The nanobody covered a face of the target made mostly of strands, with a lysine-rich loop at one edge. Hydrophobic side chains lay among acidic and basic ones on this surface, and the binder's long CDR3 reached across it. The target was a DUF2845 domain-containing protein from Colwelliaceae, possibly a single domain of it. Every structure and outcome here came from a prediction model, and binding was never measured.

Target sequence: MMKYTLVTLCVLALWTESIAAAERERATIRCKGGHVRGGMEKFKVMSICGTPLDSDVVSGADQVKVEKLLYKLKKSPSAPLIIFTFKGGRLFSIVESS

Starting nanobody: QVQLVESGGGLVQPGGSLRLSCAASGSISSVSFMGWYRQAPGKQRELVAHILETGYTAYADSVKGRFTISRDNAKNTVYLQMNSLKPEDTAVYYCNERKIRFSPSPSGGVTETYSWGQGTQVTVSS

A model of the two together, with the target as the first chain:
């Protein structure tokens, strides 16, 4: 019994990796519809950059609402991901992840 | 946990075609790129193509116009149609899931987790 449990854990460890992406915070970024910078409203950013690949709300009940949008602004498979973070509906940070 | 099983590799002449399949089992996250990497002897593993659940696709420049990635969501299977094969396409091809999770930190970005299949050999030789 312990052999099968140990083998299962080893197999899982061999077939999956968590990779920390190389991340760089940006002050601005250019989308097809123009430049994005801190303080912009979420819907303005979406009007400039289009539909995000994904979104999520990451804040708790009593905290300022924190929302994240995921974009890939270039079609190259190696192109970085762009993460917009909004606090209280206003753009707080832009992170480029590659 | 997702498990990935590749099939469809083999020996083919230059100019020929192969279709690789990758069946995924287990839970799939909402943001997950499924795709294909390849590794030739003595070279680093390189991304060939990837596809999102929504149908978004991207290709390495070296395979654009010759390779097509597609996805059957009902079967949870991803395909790589490889046409006009060349000797430089010879490699072990790996199916991959690149899972993206948002960082909970307001200043953070994402965490990425890669899951790999065992690989299938593609050999292009006369």
């Amino acid at each position: 019994m312990m052999k099968y449990t140990l083998v299962t854990l080893c197999v899982l460890a061999l077939w999956t990796e968590s990779i920390a992406a190389a991340e760089r915070e940006r002050a601005t970024i250019r989308c097809k519809g123009g430049h994005v910078r801190g303080g912009m409203e979420k819907f303005k950013v979406m009007s400039i950059c289009g539909t995000p690949l994904d979104s999520d709300v990451v804040s708790g009940a009593d905290q300022v609402k924190v929302e994240k949008l995921l974009y890939k602004l270039k079609k190259s498979p190696s192109a970085p991901l762009i993460i917009f973070t909004f606090k209280g509906g206003r753009l707080f940070s832009i992170v480029e992840s590659s | 946990q997702v498990q990935l099983v590749e099939s469809g590799g083999g020996l083919v002449q230059p100019g020929g075609s192969l279709r690789l399949s990758c069946a995924a089992s287990g839970s799939i996250s909402s943001v997950s790129f499924m795709g294909w990497y390849r590794q030739a002897p003595g070279k680093q593993r390189e991304l060939v193509a990837h596809i999102l659940e929504t149908g978004y696709t991207a290709y390495a420049d070296s395979v654009k116009g010759r390779f097509t990635i597609s996805r059957d969501n009902a079967k949870n299977t991803v395909y790589l149609q490889m046409n006009s094969l060349k000797p430089e396409d010879t490699a072990v091809y790996y199916c991959n899931e690149r899972k993206i999770r948002f960082s909970p930190s307001p200043s953070g970005g994402v965490t990425e987790t890669y899951s790999w299949g065992q690989g299938t050999q593609v050999t292009v030789s006369s």

Numbering runs sequentially along each chain, without an antibody scheme, and all mutations were in the binder. At the start, binder F102 lay against target D54, S55, D56, K68, L69, L70 and I83. The CDR3 backbone beyond it hydrogen-bonded to target K68, T85, S93 and E23, and farther on to the target's N-terminal segment. Binder L47, H50 and A58 surrounded P77 in the target loop.

Candidate 1 changed E to L at position 112 and S to F at position 115, both in CDR3. Predicted affinity was lower than for the starting design. L112 kept the backbone hydrogen bond to target I19 and added packing on A21, while F115 rested on target T16, which the serine had only brushed. These added contacts did not explain the decline.

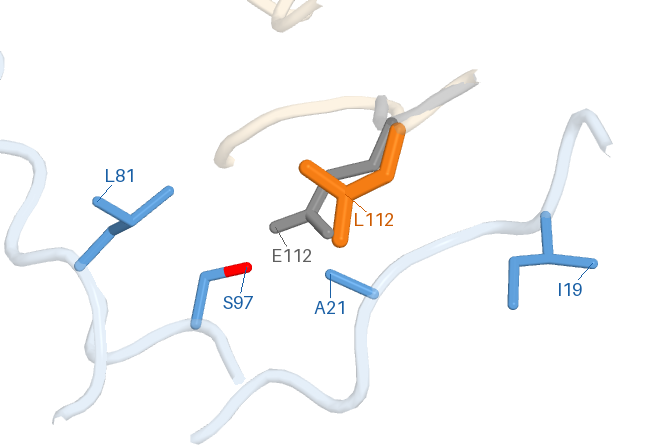
E to L at position 112 near target I19, A21, L81 and S97, with the old side chain gray, the new one orange and target residues blue. Only one of the repeated predictions is pictured each time, with dashes for its possible hydrogen bonds; the description keeps to bonds found in a majority of the models.

Candidate 2, also built on the start, changed Y to H at position 59 in CDR2 and T to Y at position 113 in CDR3. Predicted affinity came out higher, making this the running best. H59 only grazed the target loop, but Y113 packed on target S18, and binder R98 no longer sat close to target K72. Either the new packing or reduced repulsion between positive charges could have helped.

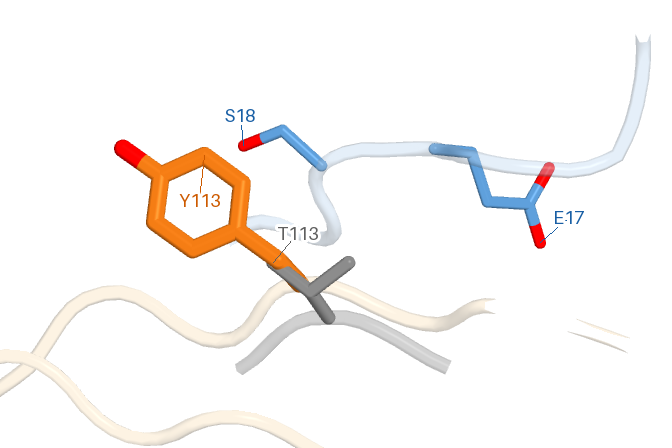
T to Y at position 113, with target E17 and S18.

Candidate 3 made three CDR3 mutations: S to V at position 103, Y to L at position 114 and S to Y at position 115. Predicted affinity was far lower, and the model could not place the binder reliably. Previously, the S103 backbone had bonded to target K68, Y114 had engaged E17 and I19, and S115 had skimmed T16. Without a trustworthy complex, the cause stayed uncertain.

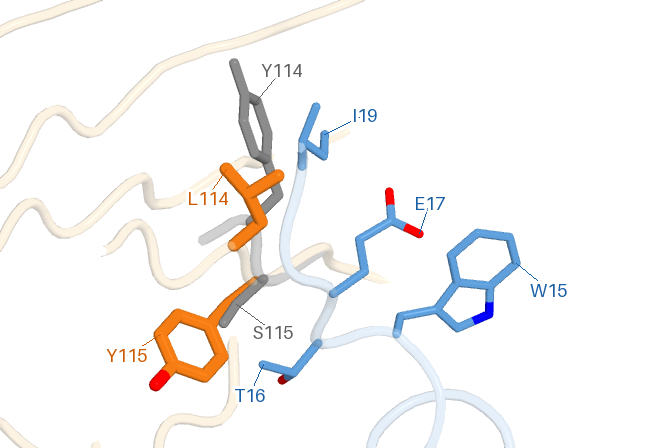
Y to L at position 114 and S to Y at position 115, overlaid on the earlier pose near target W15, T16, E17 and I19.

Candidate 4 changed R to L at position 98 and E to W at position 112, and predicted affinity was again much lower. R98 had lightly touched target P77 and L81, and E112 had made a backbone bond to I19. Both CDR3 charges gave way to hydrophobic groups, but the resulting pose was too uncertain to interpret.

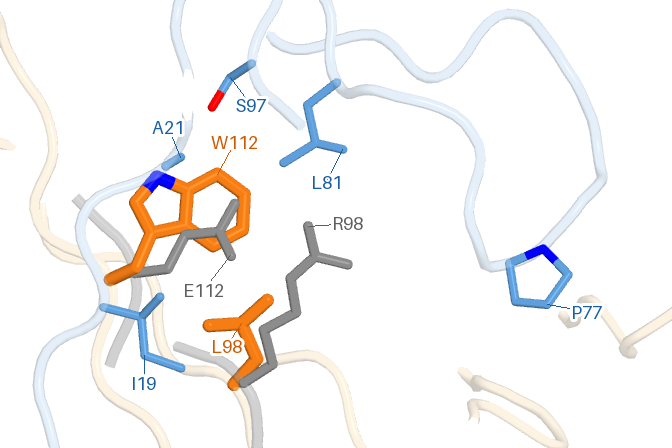
E to W at position 112 and R to L at position 98, overlaid on the earlier pose near target I19, A21, P77, L81 and S97.

Candidate 5 changed T to M at position 57 in CDR2 and S to R at position 107 in CDR3. With higher predicted affinity, it became the running best. M57, like the threonine, hardly reached target K75. S107 had just skirted target F92 and V95, whereas R107 formed a salt bridge with E25 and packed on F92. Arginine plausibly suited this spot by pairing a long aliphatic stem with a positive tip, though it was not tested alone. The gain came despite lost contacts with target T16, S18 and I19.

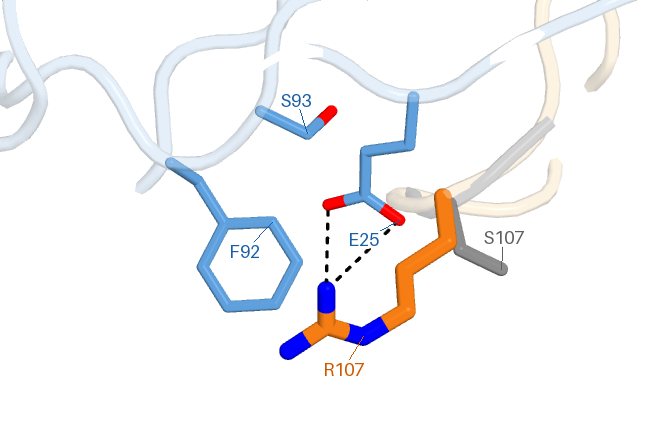
S to R at position 107, with target E25, F92 and S93.

Candidate 6 changed F to L at position 102, T to M at position 111 and Y to Q at position 114. The result was a far lower predicted affinity. L102 still reached target S55, K68, L70 and I83 but lost D54, D56 and L69, suggesting that leucine was too small to replace the flat ring. M111 gained only a faint touch on target I19, and Q114 gave up the tyrosine's marginal contacts.

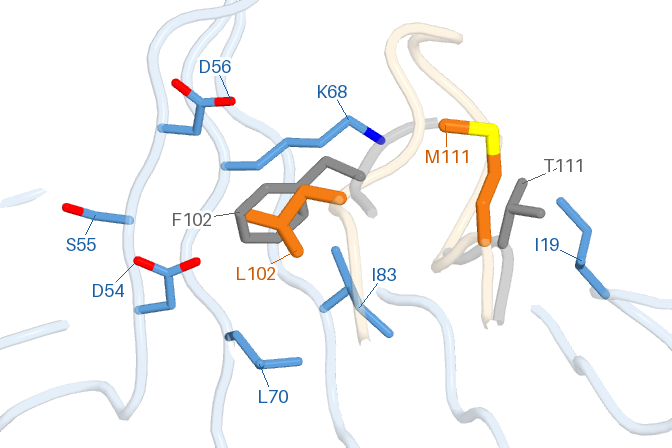
F to L at position 102 and T to M at position 111, with target I19, D54, S55, D56, K68, L70 and I83.

Candidate 7 changed R to L at position 98 and Y back to T at position 113, which left predicted affinity lower. Position 98 lost its slight contact with target L81, and neither residue at 113 held a steady contact. Elsewhere, binder H50 lost a hydrogen bond to target K72, so the effect may have been indirect.

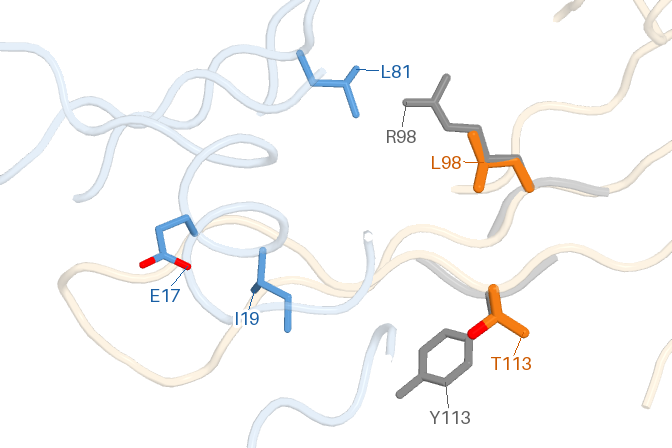
Y to T at position 113 and R to L at position 98, with target E17, I19 and L81.

Candidate 8 changed E to K at position 53 in CDR2, along with S to L at position 105 and E to Q at position 112 in CDR3. Predicted affinity was higher, and all three were carried into the new running best. Position 53 made no lasting contact before or after, and L105 preserved the backbone bond to target K68. Q112 hydrogen-bonded to target S97, which the glutamate had only approached. Binder F33 gained packing on target K72 as H50 lost its bond there. The new amide bond may have contributed, as may the more positive net charge near the target's acidic residues.

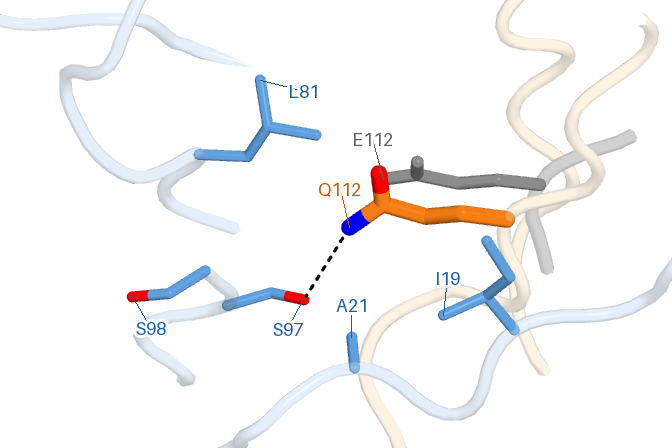
E to Q at position 112, with target I19, A21, L81, S97 and S98.

Candidate 9 changed F to W at position 33 in CDR1, L to M at position 105 and Y to L at position 114. Its predicted affinity was much lower. W33 kept target K72 but lost L81, as did binder I100, so the larger ring may have disturbed that hydrophobic patch. M105 retained the backbone bond to target K68, and L114 picked up contacts with E17 and I19.

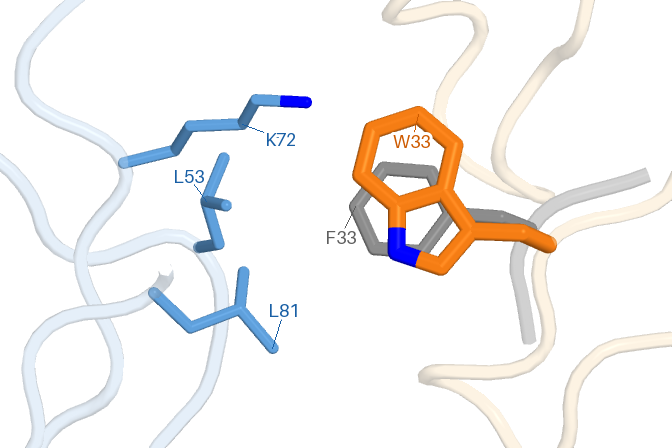
F to W at position 33, with target L53, K72 and L81.

Candidate 10 changed L to N at position 105, G to N at position 109 and T to Y at position 111. Predicted affinity ended up far lower. N105 still bonded to target K68, and position 111 remained unengaged. N109 packed on target E23 and V95 and hydrogen-bonded to E23, but the glycine's backbone bond was gone, along with that of binder P106 to target T85. The loop may have needed a conformation that glycine adopts most easily.

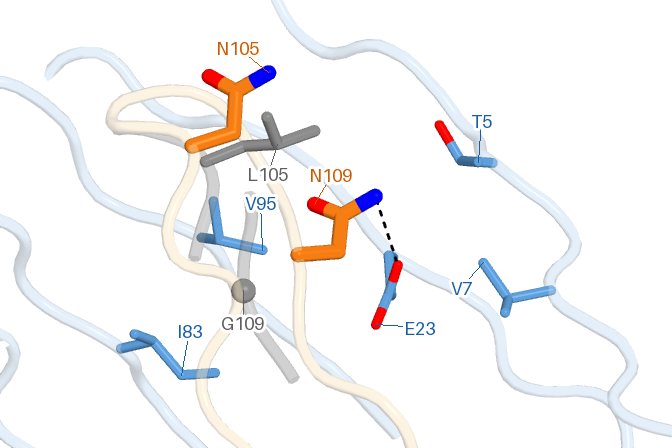
G to N at position 109 and L to N at position 105, with target T5, V7, E23, I83 and V95.

Candidate 11 changed H back to Y at position 59, F to Y at position 102 and G to Y at position 109, giving a much lower predicted affinity. Y59 lost a light touch on target P77. Y102 hydrogen-bonded to target D54 but no longer packed on S55, L69 or I83, perhaps because the hydroxyl repositioned the ring. Y109 leaned on target E23 without the backbone bond, and binder G108 lost its bond to target K68.

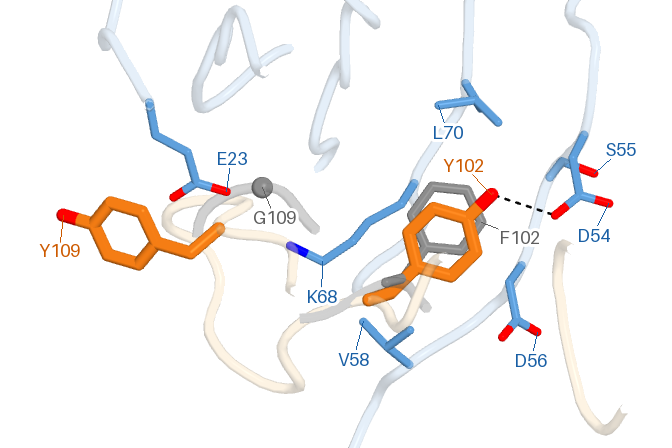
F to Y at position 102 and G to Y at position 109, with target E23, D54, S55, D56, K68 and L70.

Candidate 12 changed V to Y at position 31 in CDR1, A to T at position 58 in CDR2 and T to S at position 111. Here predicted affinity was far lower. Y31 and T58 kept their predecessors' partners, target D54 and P77, and S111 stayed free. However, binder F33, H50 and L52 lost their packing on target K72, P77 and L53 respectively, as though the added bulk had pushed the surfaces apart.

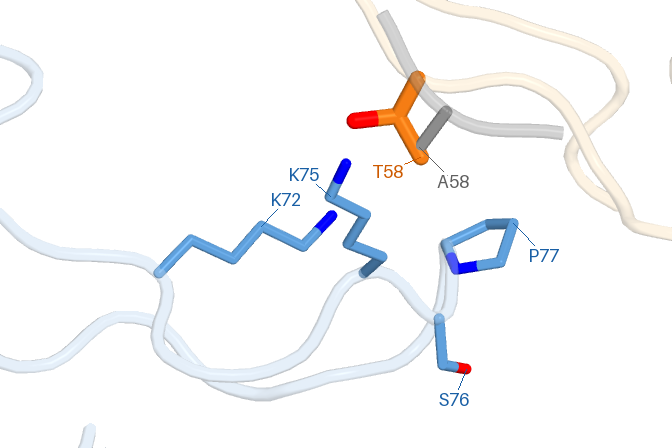
A to T at position 58, with target K72, K75, S76 and P77.

Candidate 13 changed L to M at position 52, A to M at position 58 and G to M at position 109. Much lower predicted affinity followed. M52 stayed on target L53, and M58 spread from P77 to K72, K75 and S76. Yet binder F33 and H50 again lost their packing on the loop, F102 lost target D54, and binder R98 came near the like charge of target K72. M109 traded the backbone bond to target E23 for packing. The longer side chains seemed to gain contacts at their neighbors' expense.

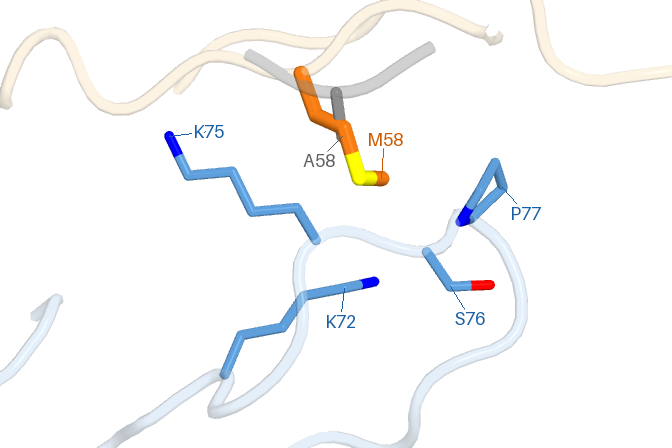
A to M at position 58, with target K72, K75, S76 and P77.

Candidate 14 changed F to L at position 102 and R to Q at position 107, and predicted affinity was far lower. L102 held only target S55, L70 and I83. Neutral Q107 lost both the salt bridge to target E25 and the packing on F92. Binder P106 shifted from target T85 and F92 toward V66, and binder Y56 left target L53. Weakening two anchors together probably loosened the loop.

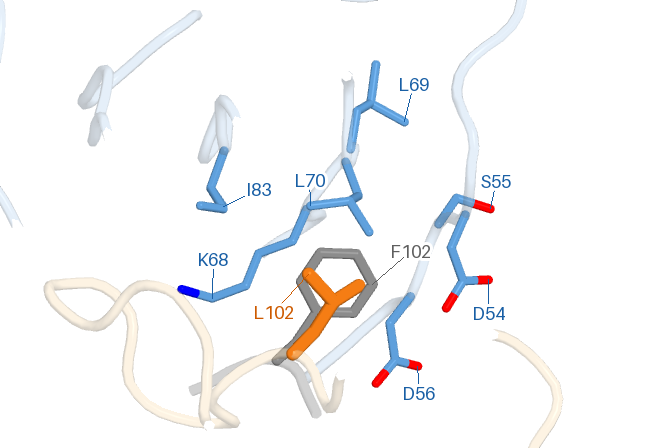
F to L at position 102, with target D54, S55, D56, K68, L69, L70 and I83.

Candidate 15 changed V to F at position 31, R to N at position 107 and V to L at position 110. Predicted affinity was lower. F31 added target L70 to its D54 contact, and L110 kept its hold on target E23 and I83 while reaching L70, L81 and S97. N107 packed on target F92 but could not form the salt bridge. Binder H50 replaced F33 at target K72, and binder I100 lost target L81. The extra packing apparently did not cover those losses.

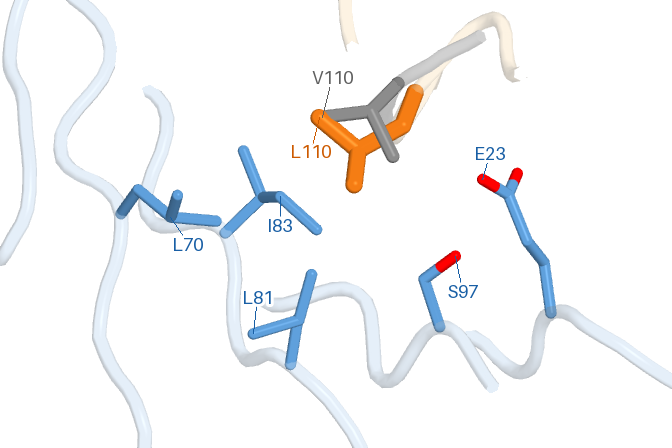
V to L at position 110, with target E23, L70, L81, I83 and S97.

Candidate 16 changed A to L at position 58 and S to M at position 115, for a lower predicted affinity. L58 added target K75 to P77, and the previously free position 115 grazed target W15. Binder F33 and Y56 both came off target K72, and H50 came off P77. As with threonine and methionine, a larger residue at 58 appeared to crowd the loop.

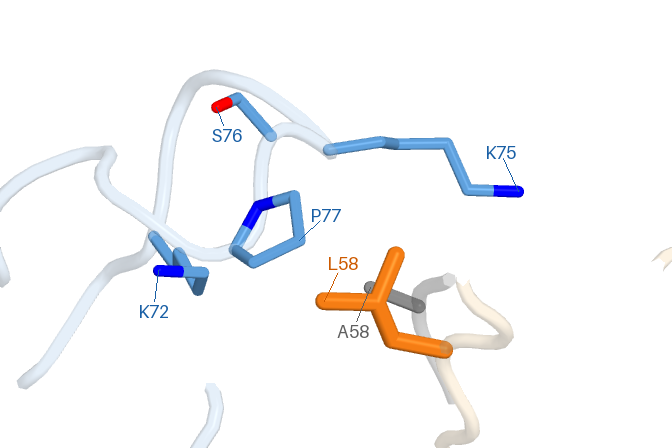
A to L at position 58, with target K72, K75, S76 and P77.

Candidate 17 changed F to L at position 33 and L to N at position 52. The model gave it a lower predicted affinity. L33 lost target L81 and scarcely reached K72, while polar N52 kept little of the packing on target L53. Binder I100 gained target L70, but binder R98 again approached target K72. Thinner hydrophobic packing and charge repulsion were both plausible causes.

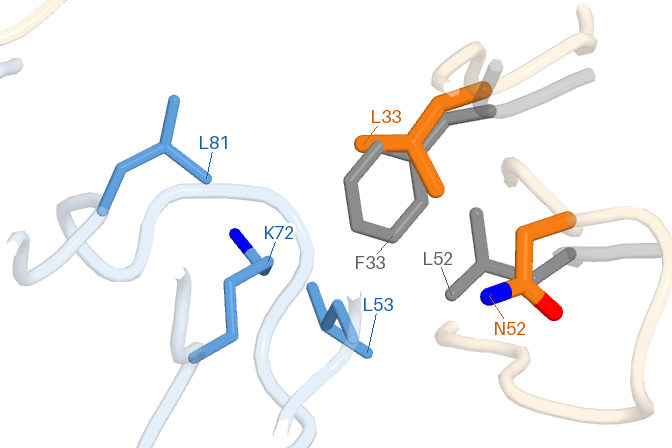
F to L at position 33 and L to N at position 52, with target L53, K72 and L81.

Candidate 18 changed F to V at position 33, Y to R at position 56 in CDR2 and Y to D at position 113. Predicted affinity was much lower. V33 lost both target K72 and L81. R56 stayed on target L53 and swapped packing on K72 for a hydrogen bond to its backbone, bringing a positive charge beside the lysine-rich loop. D113 gained a hydrogen bond to target S18. These polar contacts were probably poor substitutes for the aromatic packing.

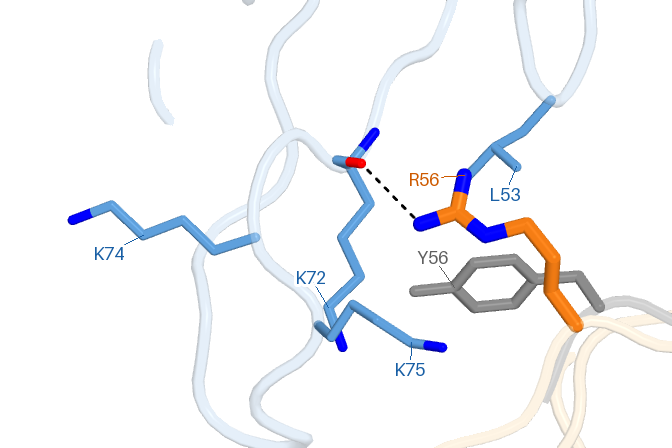
Y to R at position 56, with target L53, K72, K74 and K75.

Candidate 8 was the best overall, with a confidently modelled interface and far higher predicted affinity than the start. It carried K53, M57, H59, L105, R107, Q112 and Y113.

Final nanobody: QVQLVESGGGLVQPGGSLRLSCAASGSISSVSFMGWYRQAPGKQRELVAHILKTGYMAHADSVKGRFTISRDNAKNTVYLQMNSLKPEDTAVYYCNERKIRFSPLPRGGVTQYYSWGQGTQVTVSS

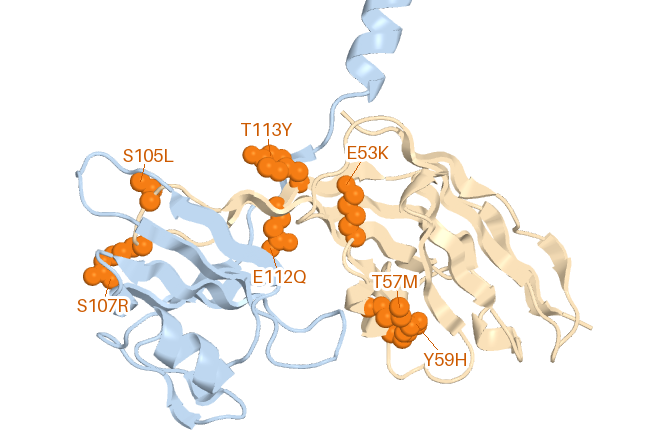
The final complex, with the target pale blue, the binder pale orange and side chains that differ from the start as orange spheres.

Since mutations always came in groups, the lessons for single positions are inferences. The predictions favor phenylalanine at binder position 102, lying across the target's D54 to D56 and K68 to L70 strands. They also favor a CDR3 backbone free to bond with target K68, T85, S93 and E23, with P106 in place and glycine at 109. Arginine at 107 suits target E25 and F92, and glutamine at 112 offers a polar partner for S97. Around the target loop, they favor phenylalanine at 33 against K72 and L81, hydrophobic L52 and aromatic Y56 against L53, and a small alanine at 58 beside P77.

They disfavor replacing either phenylalanine, adding a side chain at 109, enlarging 58, removing the charge at 107 or bringing positive charge close to target K72. Extra contacts with the target's N-terminal segment brought no consistent predicted benefit, and neither did larger side chains that gained contacts while their neighbors lost them.